User: The target is glutaredoxin 2 from Thermovibrio.

Target sequence: MRLLFFSSARCSVCEPLKEKVKAAAEEFGVEFKELPLEQFPQEAAQRLIFSAPTVVAEEEGRELRRWSGVFSVESVREFLRRYKS

Starting antibody Fv, with heavy (HC) and light (LC) chains each numbered sequentially: VH: DVQLQESGPSLVKPSQTLSLTCSVTGDSKYFGSLSWIRKFPGNRLEYMGYVFFGILTGYNPSLKSRISITRDTSKNQYYLDLNSVTTEDTATYYCANLDGEYWGQGTLVTVSA VL: DIVLTQSPATLSVTPGNSVSLSCRASQSVFMSLHWYQQKSHESPRLLIKFEDDLESGIPSRFSGSGSGTDFTLSINSVETEDFGMYFCQQAWDKIRTFGGGTKLEIK

The two are predicted to dock like this:
């Protein structure tokens, strides 16, 4: 499983949120990948990513869940705890 | 916030094309993608399809030969065209954002001779 | 197509009592199962996303649970404004499907 973090240069909250989500992924031994929308438009389109920040939990190319807009890192931790327990 | 509103005819004759417009106002981060959903008499909901930034569309296989969903960025409007309608297409038609957070009020379209 | 079967079709309840509504998927949808409420003359309203994640502004008396194919919407201490239709929706596929709905009505 991996977490994909879709970010944007125009997203002021993305950098601090990215660090927290990355730390959560590391805590559970999950791969973390940042995908800036400006550099990865095809990956964003294929997954219907229309805004930053958006986090996608993915397994073997299949989306398990996403978080977008306003969400807590604890919600991401709870998902990881359930999946990795 | 974002607001969605459906508009178009309330009565269409069989074999004609049903054409509806969804107008979107408010927060610009929701512009560029949209879904159409309809509710039949008897409370059955059907997801018709979506458009994503003019790049991708996806249509319900039951409708794929008859349906077109398009976007006009200059007017921030989305269009549903459903060809060759029958009385079975009588329903309330909704537009909604892809996440289902915002829905239009719905418009009843009756297909009748 | 992924078929969602909701039961019961109609559920009568006295306000103050608790209820559970069932949604069963024809195949696993993992946690990509959402719940909508629709009252008379209103548009659908998103209640719960991803099985158990309560949408902002929805009262905490609503909750969800599931097992990939069997999902439950629970309403603890039903209030009069809760009466109406409830639909489950799978979003495992890009082309969503909905259940047939459960009508929650006053006993």
């Amino acid at each position: 499983m991996r977490l994909l973090f879709f970010s944007s240069a125009r997203c002021s909250v993305c950098e601090p949120l990215k660090e927290k989500v990355k730390a959560a992924a590391e805590e559970f031994g999950v791969e973390f990948k940042e995908l800036p929308l400006e550099q990865f438009p095809q990956e964003a389109a294929q997954r219907l990513i229309f805004s930053a920040p958006t986090v996608v939990a993915e397994e073997e190319g299949r989306e398990l869940r996403r978080w977008s807009g306003v969400f807590s890192v604890e919600s991401v931790r709870e998902f990881l705890r359930r999946y990795k327990s | 916030d974002v607001q969605l509103q459906e508009s178009g005819p309330s009565l269409v004759k069989p074999s004609q094309t049903l054409s509806l417009t969804c107008s979107v106002t408010g927060d610009s981060k929701y512009f560029g993608s949209l879904s159409w959903i309809r509710k039949f008499p008897g409370n059955r909901l059907e997801y018709m399809g979506y458009v994503f930034f003019g790049i991708l569309t996806g249509y319900n296989p039951s409708l794929k030969s008859r349906i077109s969903i398009t976007r006009d960025t200059s007017k921030n409007q989305y269009y549903l065209d459903l060809n060759s309608v029958t009385t079975e297409d009588t329903a309330t038609y909704y537009c909604a954002n892809l996440d289902g957070e915002y829905w239009g009020q719905g418009t009843l379209v009756t297909v009748s001779a | 197509d992924i078929v969602l079967t909701q039961s019961p079709a109609t559920l009568s309840v006295t306000p103050g009592n608790s209820v559970s509504l069932s949604c069963r998927a024809s195949q696993s949808v993992f946690m990509s199962l959402h719940w909508y409420q629709q009252k008379s003359h209103e548009s659908p309203r998103l209640l719960i996303k991803f099985e158990d994640d309560l949408e902002s502004g929805i009262p905490s008396r609503f909750s969800g649970s599931g097992s990939g194919t069997d999902f439950t919407l629970s309403i603890n201490s039903v209030e009069t404004e809760d009466f109406g239709m409830y639909f489950c929706q799978q979003a495992w596929d890009k082309i969503r499907t909905f259940g047939g709905g459960t009508k929650l009505e006053i006993k």

All structures and outcomes here are computed predictions, with no laboratory measurement behind them.

What does isoleucine in place of HC Ser33 do?

Advisor: The modelled interface improves, making this the best design so far. In CDR-H1, serine only grazes target Phe50, whereas isoleucine packs against both Leu48 and Phe50. Covering these hydrophobic loop residues probably outweighs the loss of HC Asp99's contact with Phe50.

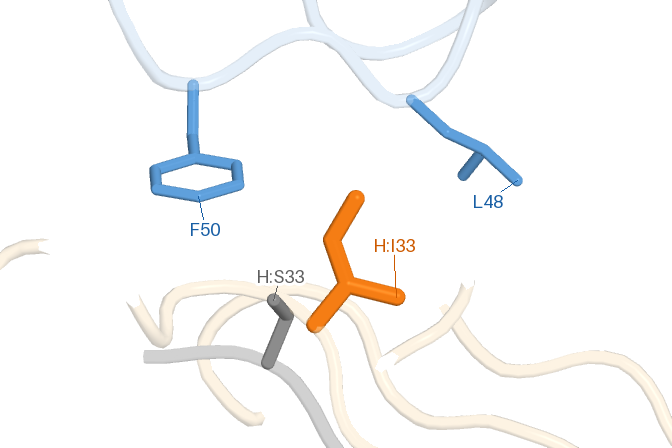
Isoleucine in place of HC Ser33 beside target Leu48 and Phe50, with the old side chain gray, the new orange and the target blue. Throughout, dashed lines are the polar contacts of just the one model drawn; the discussion ignores those that don't recur across predictions.

User: What about leucine in place of HC Tyr50, with glutamate in place of LC Lys94?

Advisor: This variant is far less likely to bind, by the model. Both original residues rest against target Leu48, and the lysine also hydrogen-bonds to the backbone of Gln46. Glutamate cannot donate that bond, but with no reliable pose for the variant, the cause remains uncertain.

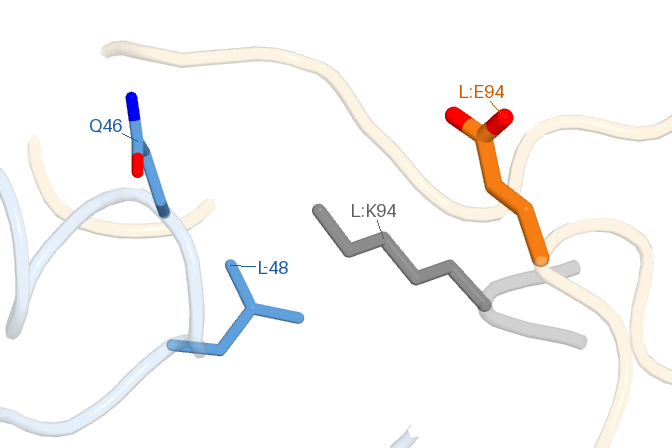
Glutamate in place of LC Lys94, overlaid on the earlier pose near target Gln46 and Leu48.

User: And glycine in place of HC Phe31, plus threonine in place of LC Asp53?

Advisor: It ranks far worse. In CDR-L2, the salt bridge to target Arg65 becomes a hydrogen bond, and LC Met31 shifts from Arg65 to Arg82. Glycine gives up a faint contact with target Phe50. Losing the charge pair may matter, though glycine could also loosen CDR-H1.

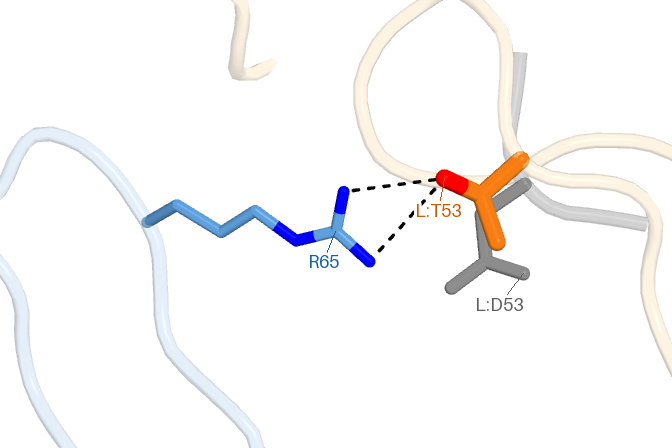
Threonine in place of LC Asp53, with target Arg65.

User: How does arginine in place of HC Leu56 fare alongside asparagine in place of LC Ser32?

Advisor: The pair is predicted to be beneficial, and both are kept. In CDR-H2, leucine only brushes target Ala45 and Leu48, while the longer arginine packs against Ala45. Asparagine, like serine, just reaches target Leu64. Arginine makes the visible difference, but neither substitution is tested alone.

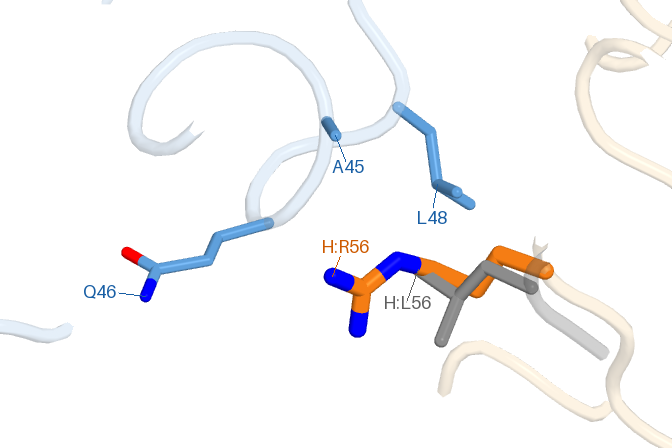
Arginine in place of HC Leu56, near target Ala45, Gln46 and Leu48.

User: Suppose we put phenylalanine in place of HC Tyr30 and lysine in place of LC Asp93?

Advisor: The modelled interface deteriorates sharply. Phenylalanine skims target Phe50, as tyrosine does, and also Ser51. In CDR-L3, aspartate lightly contacts target Arg62, while lysine finds no lasting partner. Repulsion between positive charges is plausible, but these small contact changes hardly explain the drop.

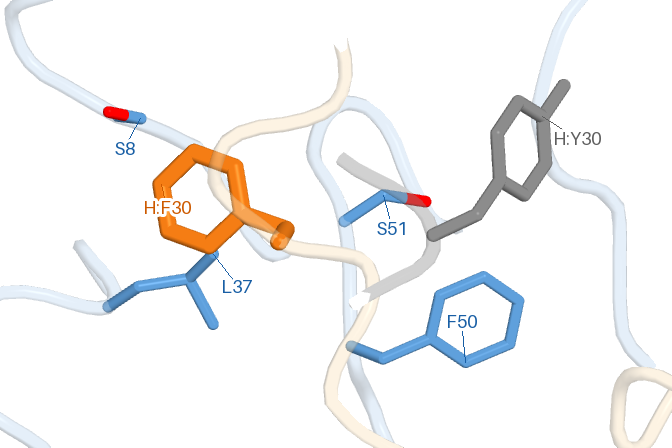
Phenylalanine in place of HC Tyr30 near target Phe50 and Ser51, with the earlier binder overlaid on the new pose.

User: What happens with serine in place of HC Lys29 and glutamate in place of LC Asp53?

Advisor: The ranking is about level, so neither is adopted. Glutamate preserves the salt bridge to target Arg65 and adds a hydrogen bond to Ser75, while HC position 29 stays at the fringe of target Phe50. LC Met31 gains target Arg82, but LC Asp52 loses its salt bridge there, and HC Leu98 and LC Phe30 let go of target Leu48 and Tyr83, respectively. These changes may cancel.

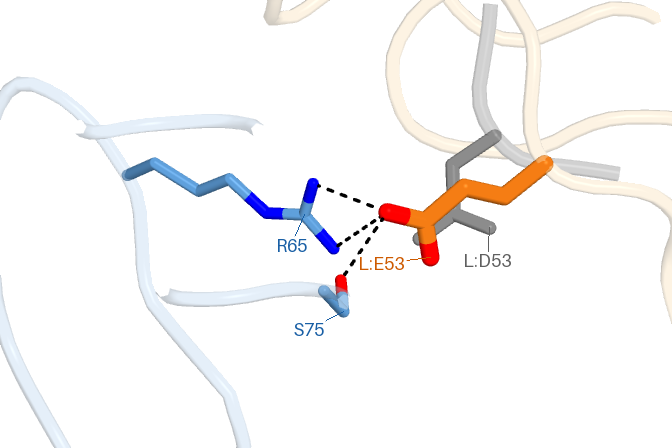
Glutamate in place of LC Asp53, with target Arg65 and Ser75.

User: What about just tyrosine in place of LC Phe30?

Advisor: It is predicted to bind much more weakly. In CDR-L1, phenylalanine lies against target Leu64, Phe79 and Tyr83; tyrosine retains only Leu64, and LC Met31 loses target Arg65. In this setting, the added hydroxyl seems to fit the hydrophobic patch poorly.

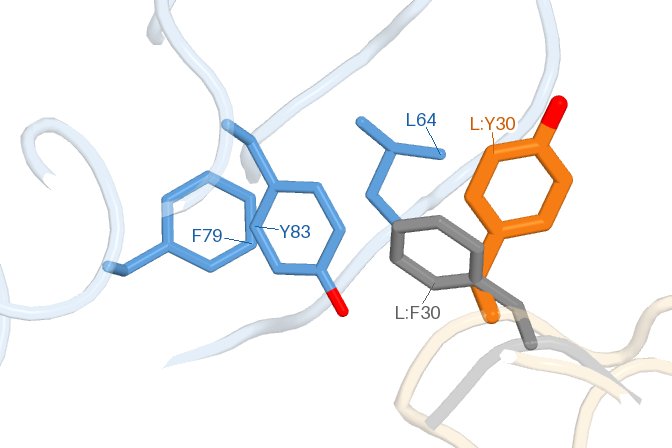
Tyrosine in place of LC Phe30, with target Leu64, Phe79 and Tyr83.

User: And phenylalanine in place of HC Tyr30, now with aspartate in place of HC Phe31?

Advisor: This ranks worse than the best design so far. Both original rings sit at the edge of target Phe50. Aspartate stays there, while the new phenylalanine has no steady contact. A charge beside that hydrophobic ring may be unwelcome, though HC Phe30 appears in both this and an earlier setback.

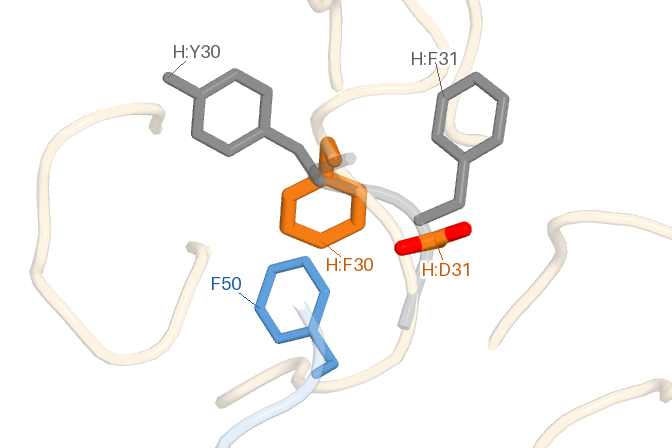
Phenylalanine in place of HC Tyr30 and aspartate in place of HC Phe31, near target Phe50.

User: How about proline in place of LC Phe30, with histidine in place of LC Asp53?

Advisor: The combination is predicted to be strongly deleterious, and its pose is too uncertain to read. It removes both the ring lying on target Leu64, Phe79 and Tyr83 and the acid paired with Arg65. Either loss could be responsible, as could proline's constraint on the loop.

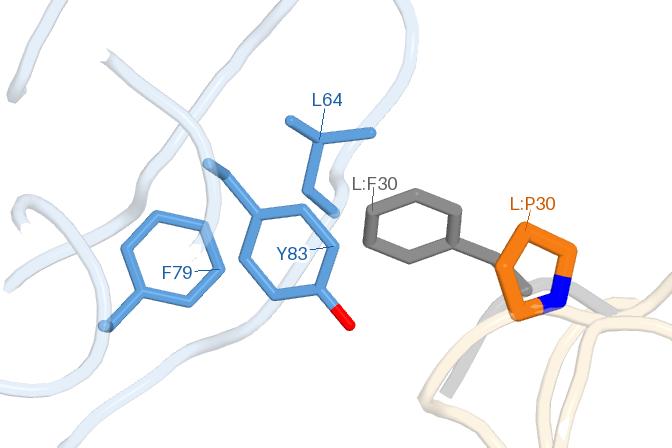
Proline in place of LC Phe30, overlaid on the earlier pose near target Leu64, Phe79 and Tyr83.

User: What comes of isoleucine in place of HC Tyr30 and valine in place of HC Phe52?

Advisor: Binding becomes much less likely, by the model. HC Phe52 spans target Ala45, Leu48 and Ile49, whereas valine covers Leu48 and Phe50. Isoleucine drops a slight contact with target Phe50, and LC Phe30 loses target Tyr83. Valine may be too small to bridge the target's helix and loop.

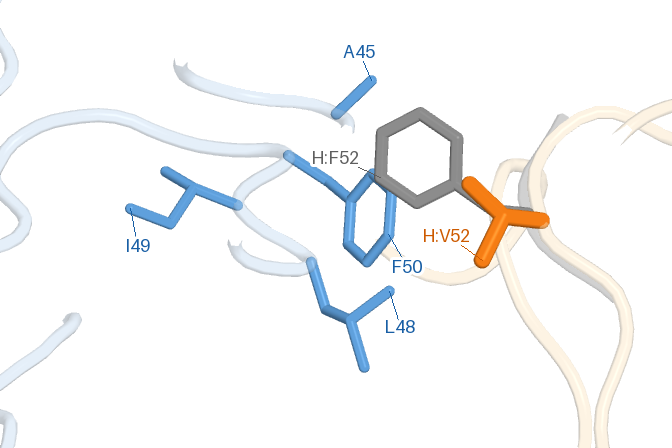
Valine in place of HC Phe52, with target Ala45, Leu48, Ile49 and Phe50.

User: And tyrosine in place of HC Phe53?

Advisor: It is predicted to be neutral and is not kept. Either ring packs against target Phe50. Tyrosine adds a hydrogen bond to that residue's backbone, which perhaps only replaces a bond to water.

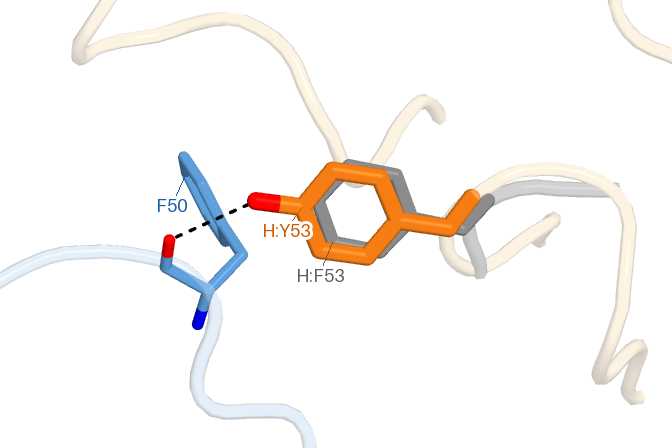
Tyrosine in place of HC Phe53, beside target Phe50.

User: What if tyrosine in place of LC Phe30 comes with leucine in place of LC Trp92?

Advisor: This ranks better and becomes the best design so far. Leucine gives up tryptophan's packing and backbone hydrogen bond with target Arg62, and only grazes Glu63. Tyrosine leaves target Phe79 and Tyr83 to lie against Arg62 and Leu64. LC Met31 gains a backbone-to-backbone hydrogen bond with target Leu64, LC Asn32 bonds to the backbone of target Glu63, and LC Phe50 gains target Arg66.

Since tyrosine alone ranks far worse, the smaller leucine probably makes room for it and lets CDR-L1 settle along the target strand. Leucine alone is untested.

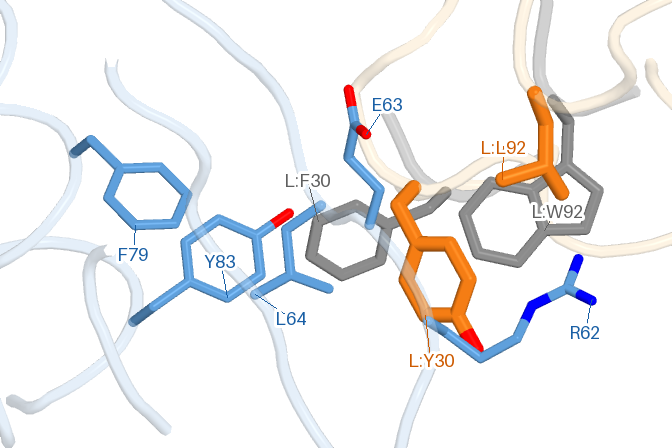
Tyrosine in place of LC Phe30 and leucine in place of LC Trp92, with target Arg62, Glu63, Leu64, Phe79 and Tyr83.

User: How does valine in place of HC Phe52 do with tyrosine in place of LC Phe50?

Advisor: The model predicts weaker binding. Tyrosine keeps the packing against target Arg65 and Arg66. Valine holds only target Phe50, where phenylalanine also covers Ala45, Leu48 and Ile49, and HC Arg56 loses Ala45 too. Both variants carrying this valine fall back, suggesting that the large ring matters.

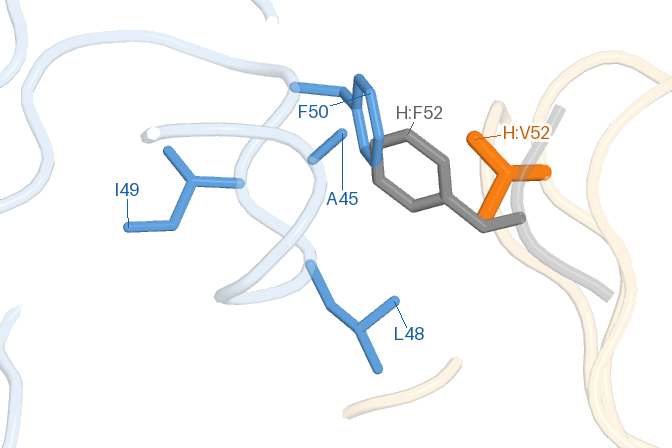
Valine in place of HC Phe52, shown against target Ala45, Leu48, Ile49 and Phe50.

User: What about leucine in place of HC Phe31?

Advisor: The modelled interface is essentially unchanged, so phenylalanine stays. Leucine loses a marginal contact with target Phe50, which suggests that the ring contributes little there.

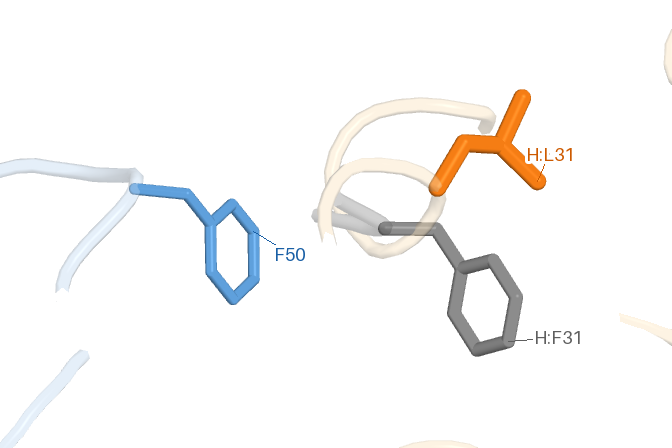
Leucine in place of HC Phe31, near target Phe50.

User: And histidine in place of HC Tyr30, plus serine in place of LC Asp52?

Advisor: They rank about the same and are set aside. Histidine skims target Phe50 as tyrosine does. Serine loses aspartate's faint contacts with target Arg65 and Arg82, so this acid appears dispensable in the current pose.

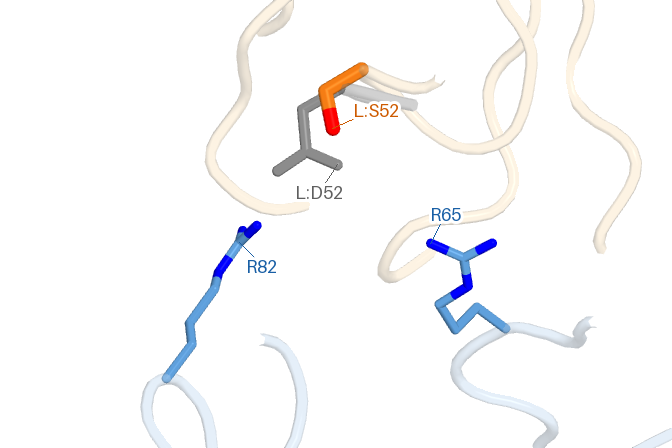
Serine in place of LC Asp52, near target Arg65 and Arg82.

User: What do asparagine in place of LC Asp52 and serine in place of LC Ala91 do?

Advisor: Together they make binding more likely, by the model, and both are carried forward. Aspartate brushes target Arg65 and Arg82, asparagine only Arg82, and neither residue at LC position 91 has a steady target contact. The contacts do not explain the gain.

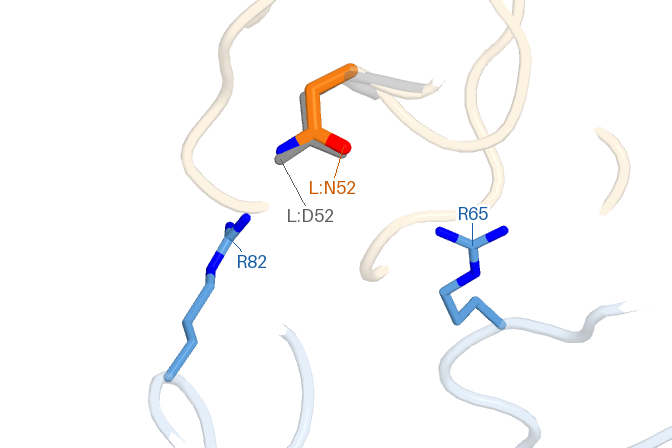
Asparagine in place of LC Asp52, with target Arg65 and Arg82.

User: And valine in place of HC Gly32?

Advisor: The predicted effect is neutral, so glycine remains. Valine loses glycine's slight contact with target Phe50, and HC Phe53 also comes off that ring. A new hydrogen bond from LC Tyr30 to target Arg62 may compensate.

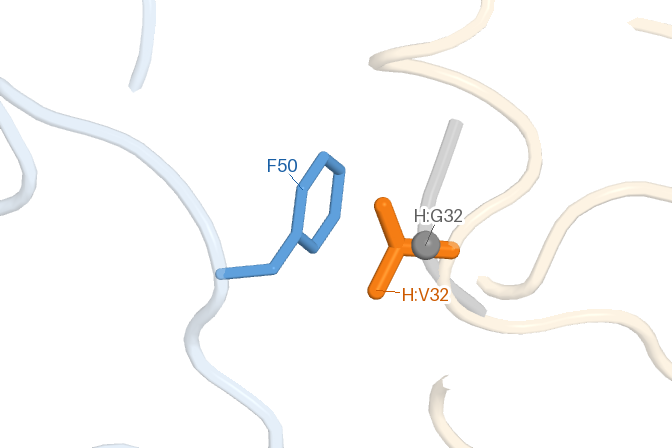
Valine in place of HC Gly32, near target Phe50.

User: Which design is best overall, and what does this target want?

Advisor: The best carries HC Ile33 and Arg56 with LC Tyr30, Asn32, Asn52, Ser91 and Leu92. It ranks far better than the start, and its modelled interface is confident.

Its sequence: VH: DVQLQESGPSLVKPSQTLSLTCSVTGDSKYFGILSWIRKFPGNRLEYMGYVFFGIRTGYNPSLKSRISITRDTSKNQYYLDLNSVTTEDTATYYCANLDGEYWGQGTLVTVSA VL: DIVLTQSPATLSVTPGNSVSLSCRASQSVYMNLHWYQQKSHESPRLLIKFENDLESGIPSRFSGSGSGTDFTLSINSVETEDFGMYFCQQSLDKIRTFGGGTKLEIK

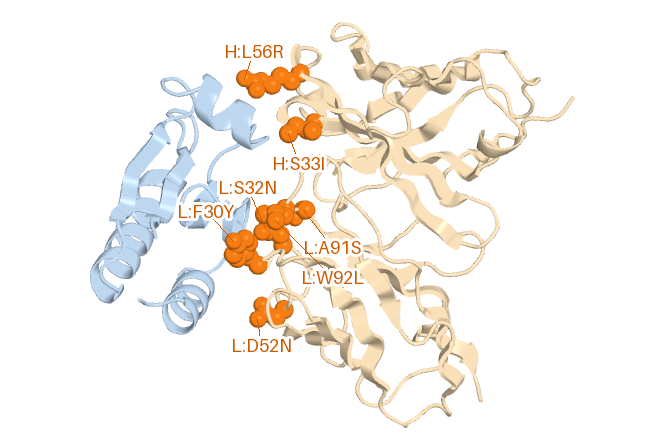
The whole final complex, with the target pale blue, the binder pale orange and side chains that differ from the start as orange spheres.

The predictions favor hydrophobic cover for the target's Leu48–Phe50 loop: isoleucine at HC 33 and aromatic rings at HC 52 and 53, supported by HC Tyr50 and Leu98. Long side chains reach the adjoining helix, where HC Arg56 hydrogen-bonds to target Gln42 and LC Lys94 to the backbone of Gln46.

Along the target's Arg62–Arg66 strand, they favor LC Tyr30 together with the smaller Leu92, hydrogen bonds to the target backbone from LC Met31 and Asn32, and a ring at LC 50. LC Met31 also covers target Phe79 and Tyr83. An acid at LC 53 pairs with target Arg65, and LC Glu51 with Arg82.

The predictions argue against LC Tyr30 while Trp92 remains. Less firmly, because these substitutions come only in pairs, they discourage shrinking HC Phe52, removing the charge at LC 53, placing lysine at LC 93, or replacing HC Tyr50 and LC Lys94 together.